Researcher: The target is a Tox-PL domain-containing protein from Paenibacillus, possibly just one domain of it: MHEKNPETIPDQNCTLCTIAGLHIPALTPYQVFEQTGYMDGPPHDSEAISAMLVTMKMSDGSYERFATLEEAERAMLQFGDNQKFCVGYASDQDVGHMVAAQKAMGGMYYYDFQNSTHAQLPTSTGYKFYVWPIYS

The starting design is a 92-residue minibinder: LTLRVRERIDRRRDARGRVTVVLDVEVELRIDGVRVRQRGRLRADRRDGSRERAEAFPFRDPDDPDYIYLVIVQFDLDNLEVRVRVVRVRAR

Modelled complex:
Amino acid sequence: MHEKNPETIPDQNCTLCTIAGLHIPALTPYQVFEQTGYMDGPPHDSEAISAMLVTMKMSDGSYERFATLEEAERAMLQFGDNQKFCVGYASDQDVGHMVAAQKAMGGMYYYDFQNSTHAQLPTSTGYKFYVWPIYS
Amino acid sequence: LTLRVRERIDRRRDARGRVTVVLDVEVELRIDGVRVRQRGRLRADRRDGSRERAEAFPFRDPDDPDYIYLVIVQFDLDNLEVRVRVVRVRAR
């Protein structure tokens, strides 16, 4: 059973912000929180994130986990141009973060909807990277 | 609500000698006496760096059309282990 988290502040939650920003049409993080039944999740809570994306009709809930950014990027680059993703990452020492990703012009580009800035993802060892393809 | 998962894990080698791991899975969910079954196949190739692959199977709640049960099958490719989670989510 997934518990509602009434203390969640949606625009301070990276998963809610990323999902809201990738949604077409764009939503607020508050709208995503409300529509998912007050579900939220940290970037490594893969079943919660799959459930949120399915609820929002943004994904079939499938994902892959990688041990390095390089491996995750190699997998994302196998998709067609303009493919978008949710990418969550975390380690034992870092509770982690979630960003939007897009393949464009043969490269991967990341945007942090929580902080409204382009993102650079960690290349150090110990991270796990979760990747959800997002419907176009 | 009851959940039954049948699984078969198989290692396959392609023509180039690359090893892939295939999980064939059948998910059966019984909701208030109604049996619903879905089949799926999760294929992963460790050469592409995948460490886990997951697939979700949606089942309508026959008693409340605003909700579905999402059965998430998580296949850990390092340990060849399957974990299954069920989340009831709003469909509307």

Where do they meet?

Modeller: Binder strand 4 pairs with a target strand, making backbone hydrogen bonds to target Y63 and R65. Binder strands 5 and 6 cover a helical surface bearing target E47, A51 and V54. Nothing here is measured in a lab: the structures and the effects of substitutions are all computed.

Researcher: What does R53N do to binding?

Modeller: Predicted binding becomes much weaker, with no reliable pose. R53, on strand 4, packs against target E64 and forms a salt bridge with it. Asparagine is shorter and neutral, so it probably cannot replace that pairing.

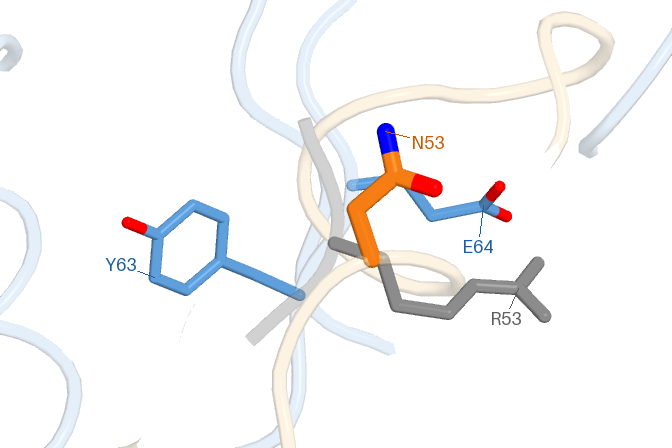
R53N overlaid on the earlier pose near target Y63 and E64, with the old side chain gray, the new one orange and target residues blue. Here and below, any dashes link polar atoms that lie close in one sampled model; the description keeps to bonds found in a majority of the models.

Researcher: Does the V87I variant retain less affinity than the starting design?

Modeller: Yes, it is predicted to retain less, and its placement is uncertain. V87, on strand 6, rests against target A51. An extra methyl group may crowd that close fit.

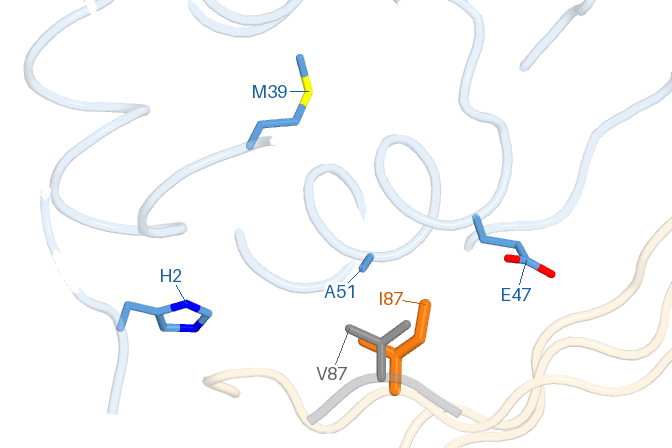
V87I with target M39, E47 and A51.

Researcher: Do L70Y and I72R together impair binding?

Modeller: Yes, severely in the prediction, leaving no dependable pose. On strand 5, L70 packs against target A51 and V54, and I72 against target E47. Both replacements are larger and more polar, which may disrupt packing, but their effects cannot be separated here.

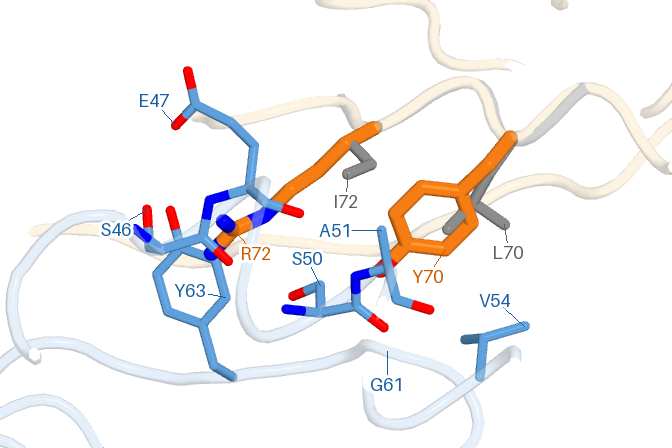
L70Y and I72R overlaid on the earlier pose near target E47, A51 and V54.

Researcher: Say we engineer in G49W. Gain, loss or no real change?

Modeller: A large predicted loss, with no clear docking position. This loop glycine only grazes target R65, F66, A67 and E71. Tryptophan may not fit, or the loop may need glycine's backbone freedom.

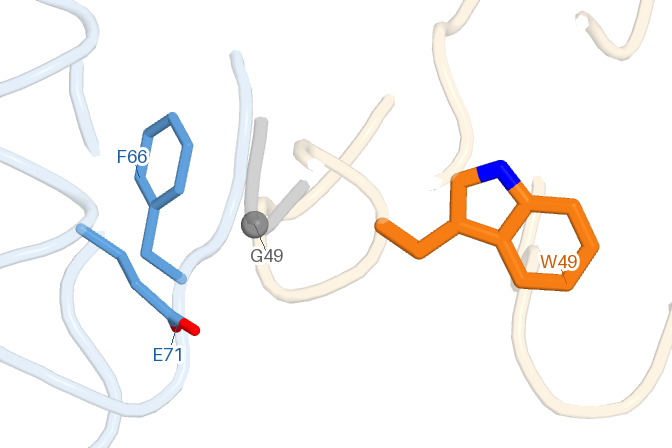
G49W overlaid on the earlier pose near target F66 and E71.

Researcher: What consequence does R53K have?

Modeller: Predicted binding becomes stronger, and this is now the best design so far. Lysine keeps the positive charge and the packing against target E64. However, that salt bridge disappears, as does the one between binder R51 and target E71, so the contacts do not explain the gain.

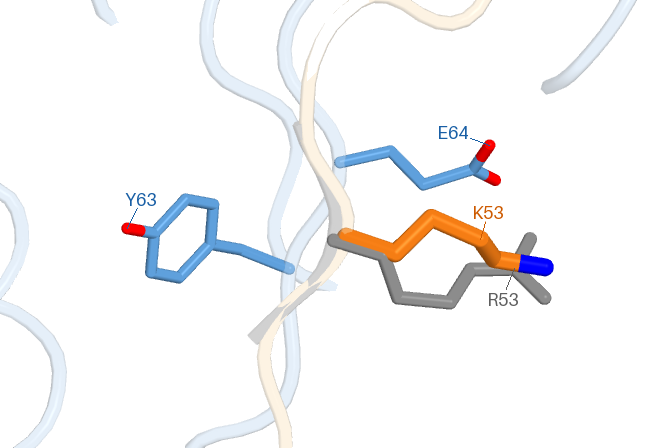
R53K with target Y63 and E64.

Researcher: Does E52Y leave less affinity than the best design so far?

Modeller: Yes, far less is predicted, and the pose is unresolved. E52, on strand 4, packs against target Y63 and R65, hydrogen-bonding to the first and forming a salt bridge with the second. Bulky, neutral tyrosine presumably cannot serve both partners.

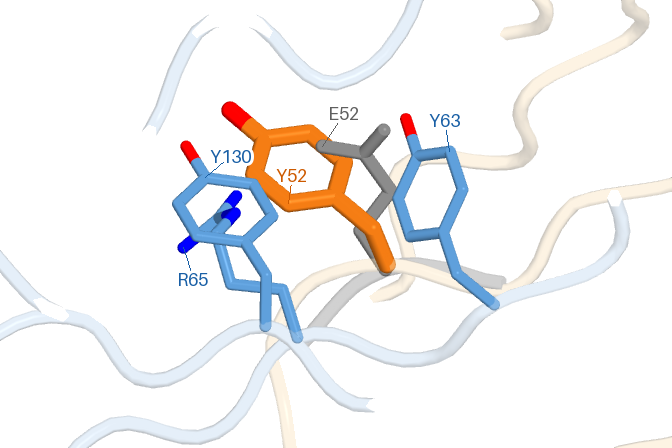
E52Y overlaid on the earlier pose near target Y63 and R65.

Researcher: Does combining R51D and K53H impair binding?

Modeller: Yes, predicted binding falls sharply, without a trustworthy pose. R51, on strand 4, lies along target R65, F66 and A67. Aspartate would put negative charge near target E71, while histidine offers little positive charge to target E64. Either could be responsible.

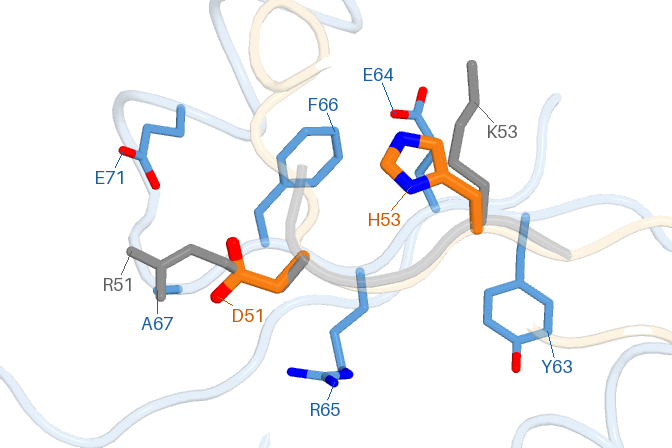
R51D and K53H overlaid on the earlier pose near target E64, R65, F66 and E71.

Researcher: Say we make R51K and L70M. Gain, loss or neither?

Modeller: A large computed loss. K51 keeps arginine's backbone bond to target R65 and the same packing partners. M70 touches target S50, A51 and V54, where leucine in the best design so far packs only against V54. These contacts do not account for the drop.

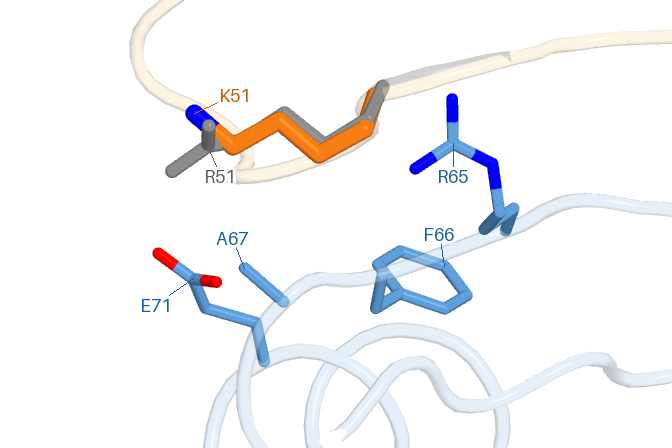
R51K with target R65, F66, A67 and E71.

Researcher: How does K53E affect binding?

Modeller: It is predicted to become much weaker, with no settled pose. Glutamate replaces the lysine lying against target E64, and the two negative charges probably repel.

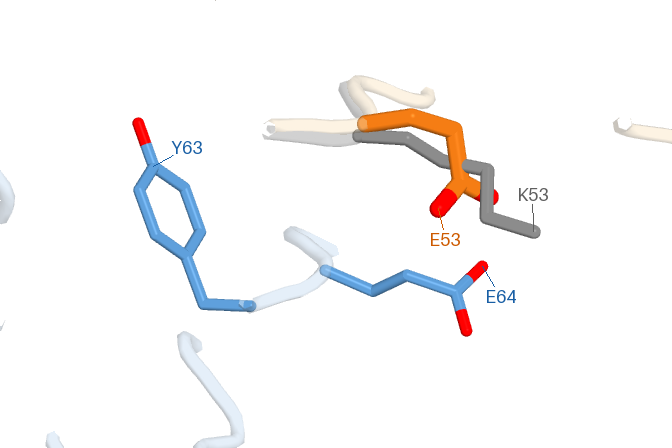
K53E overlaid on the earlier pose near target Y63 and E64.

Researcher: Does a variant with S50I and R51Q retain less affinity?

Modeller: No, it is predicted to hold more, and both substitutions carry forward. Loop position 50 trades serine's hydrogen bond to target E64 for nonpolar packing against target E64 and F66. Q51 keeps arginine's contacts and adds a hydrogen bond to target R65, while binder K53 gains a salt bridge to target E64. Neither substitution can take sole credit.

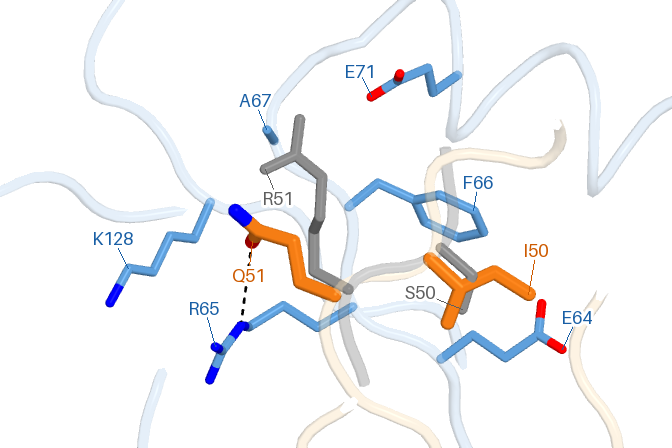
S50I and R51Q with target E64, R65 and F66.

Researcher: Do Q51M and Y67K impair binding?

Modeller: Yes, heavily in the prediction, and the pose shifts. Methionine keeps the backbone pairing and reaches target K128, but loses glutamine's extra hydrogen bond to target R65. That may matter, although binder position 67, on strand 5, could act indirectly despite having no steady target contact before or after.

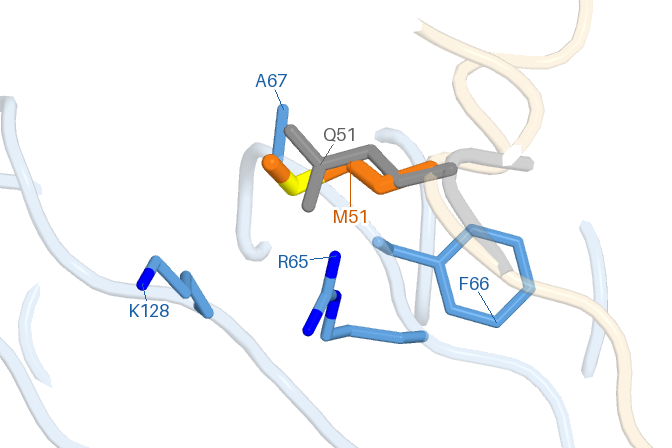
Q51M with target R65, F66, A67 and K128.

Researcher: Suppose we introduce E52D and K53L. Gain, loss or no change?

Modeller: A large predicted loss, and the binder cannot be placed reliably. Aspartate keeps the charge but may fall short of target Y63 and R65, while leucine cannot form a salt bridge with target E64. The blame could lie with either.

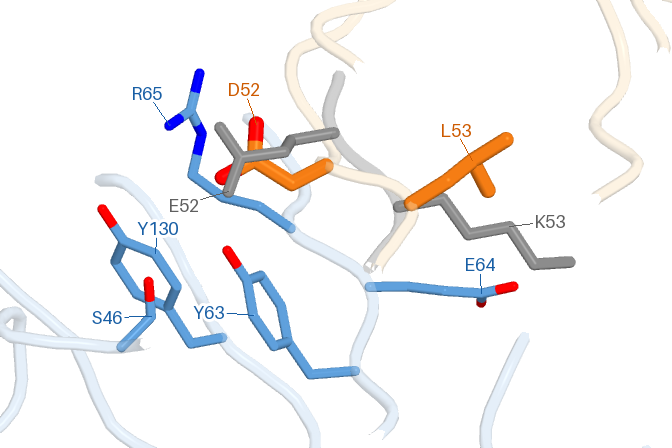
E52D and K53L overlaid on the earlier pose near target Y63, E64 and R65.

Researcher: What does I68M do to binding?

Modeller: Predicted binding strengthens, so M68 stays. Both side chains, on strand 5, merely brush target V54. Binder R90 gains a hydrogen bond to the backbone of target E34, suggesting an indirect effect, though the cause is unclear.

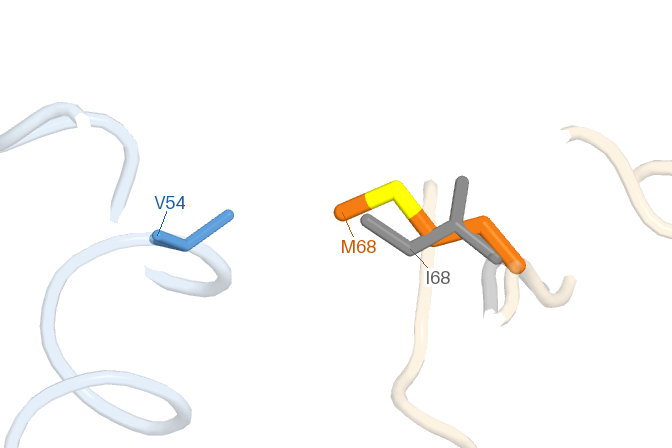
I68M with target V54.

Researcher: Does the E52L variant retain less affinity?

Modeller: Yes, much less is predicted. Leucine keeps the packing and backbone pairing but loses the hydrogen bond to target Y63 and the salt bridge to target R65. The pose shifts, and binder Q51 loses contacts with target R65 and F66. Nonpolar packing alone seems insufficient here.

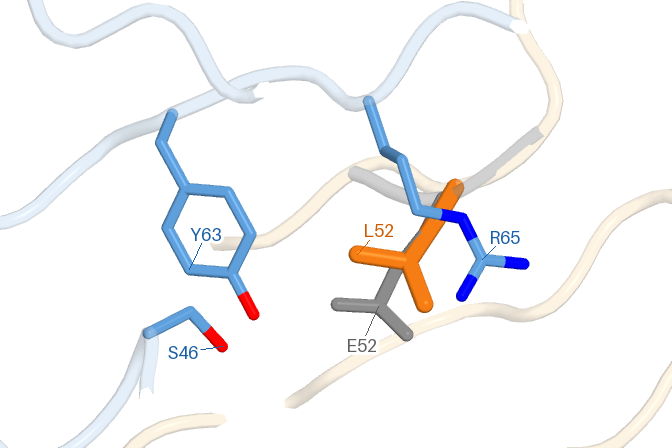
E52L with target S46, Y63 and R65.

Researcher: Does R92N impair binding?

Modeller: No, it improves predicted binding and joins the best design so far. The terminal arginine has no steady target contact, whereas asparagine lightly touches target K57, and binder V87 regains packing against target A51. Removing a positive charge near that lysine may help.

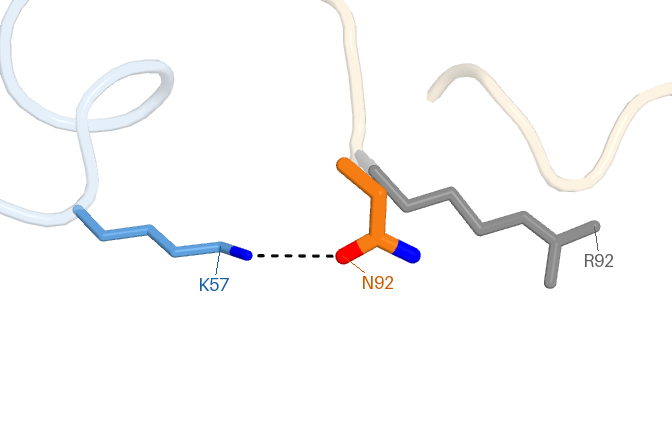
R92N with target K57.

Researcher: Say we make L70A. Gain, loss or neither?

Modeller: A large predicted loss. Leucine covers target A51 and V54, but alanine hardly reaches V54. Binder I72 and R85 also lose their respective packing and salt bridge with target E47. New packing by binder A56 and V89 does not compensate, suggesting that leucine helps seat the sheet.

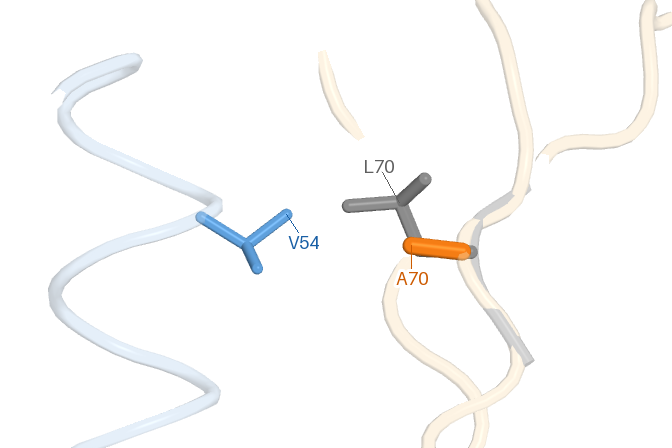
L70A near target V54, with the old binder overlaid on the new pose.

Researcher: What consequence do R46S and R85S have?

Modeller: Predicted binding becomes much weaker, with no convincing pose. R85, on strand 6, packs against target E47 and forms a salt bridge that serine cannot. That is the likelier cause, since binder loop residue R46 has no steady target contact, but the pair leaves it unproven.

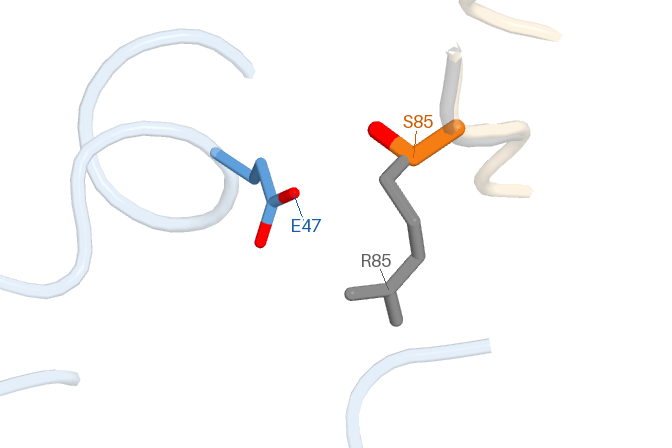
R85S overlaid on the earlier pose near target E47.

Researcher: Does L70Y on its own leave less affinity?

Modeller: Yes, far less is predicted. Tyrosine keeps leucine's contact with target V54 but loses target A51. The pose shifts, moving binder I72 from target E47 to target S50. The ring probably fits this small nonpolar patch poorly.

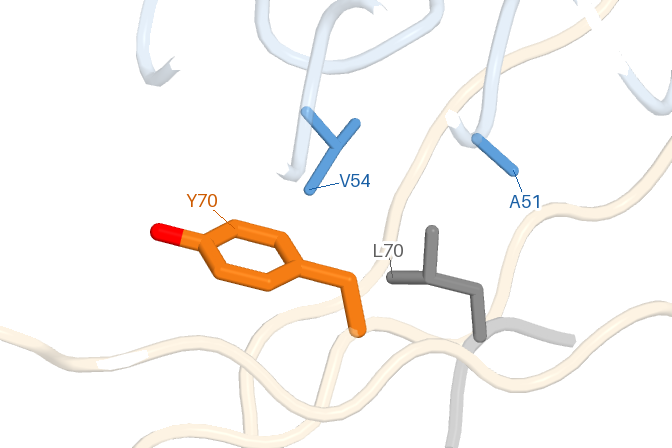
L70Y with target A51 and V54.

Researcher: Do A54K and R88A impair binding?

Modeller: Yes, greatly in the prediction, and no firm pose emerges. Binder A54, on strand 4, packs against target Y63 and pairs with its backbone, so lysine may crowd it. R88, on strand 6, only skims target M1, but its removal could also contribute.

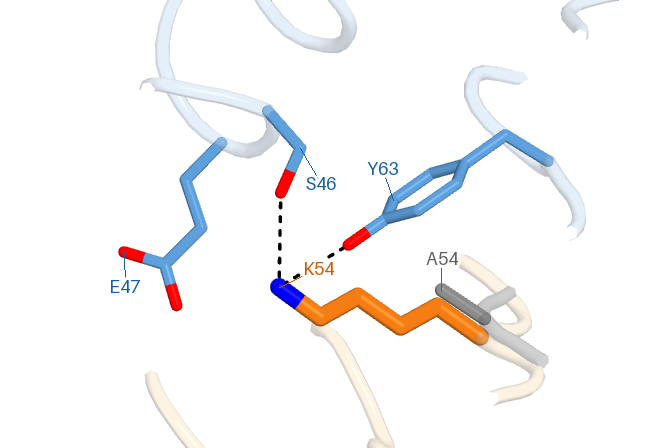
A54K overlaid on the earlier pose near target S46, E47 and Y63.

Researcher: Which design is best overall?

Modeller: The one carrying S50I, R51Q, R53K, I68M and R92N. It has a confidently modelled interface and is predicted to bind far better than the start: LTLRVRERIDRRRDARGRVTVVLDVEVELRIDGVRVRQRGRLRADRRDGIQEKAEAFPFRDPDDPDYMYLVIVQFDLDNLEVRVRVVRVRAN

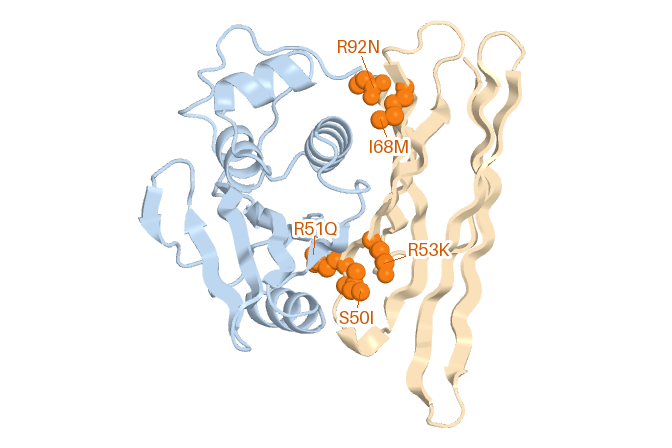
The final complex, with the target pale blue, the binder pale orange and the changed side chains as orange spheres.

Researcher: What does this target want from a binder?

Modeller: The predictions favor a strand paired with target Y63 and R65. Along it, they prefer glutamate at binder position 52 and a positive side chain at 53, best lysine, facing target E64. I50 and Q51 are favored as a pair, and small residues look safest at binder positions 49 and 54.

Over the helical surface, they favor closely fitted binder L70 and V87 against target A51 and V54. Binder I72, Q74, R83 and R85 surround target E47, though none is varied alone. M68 and N92 help at the margins, for less certain reasons.

The predictions argue against negative charge facing target E64, losing the carboxylate at binder position 52, shrinking L70 or making it aromatic, and enlarging G49 or V87.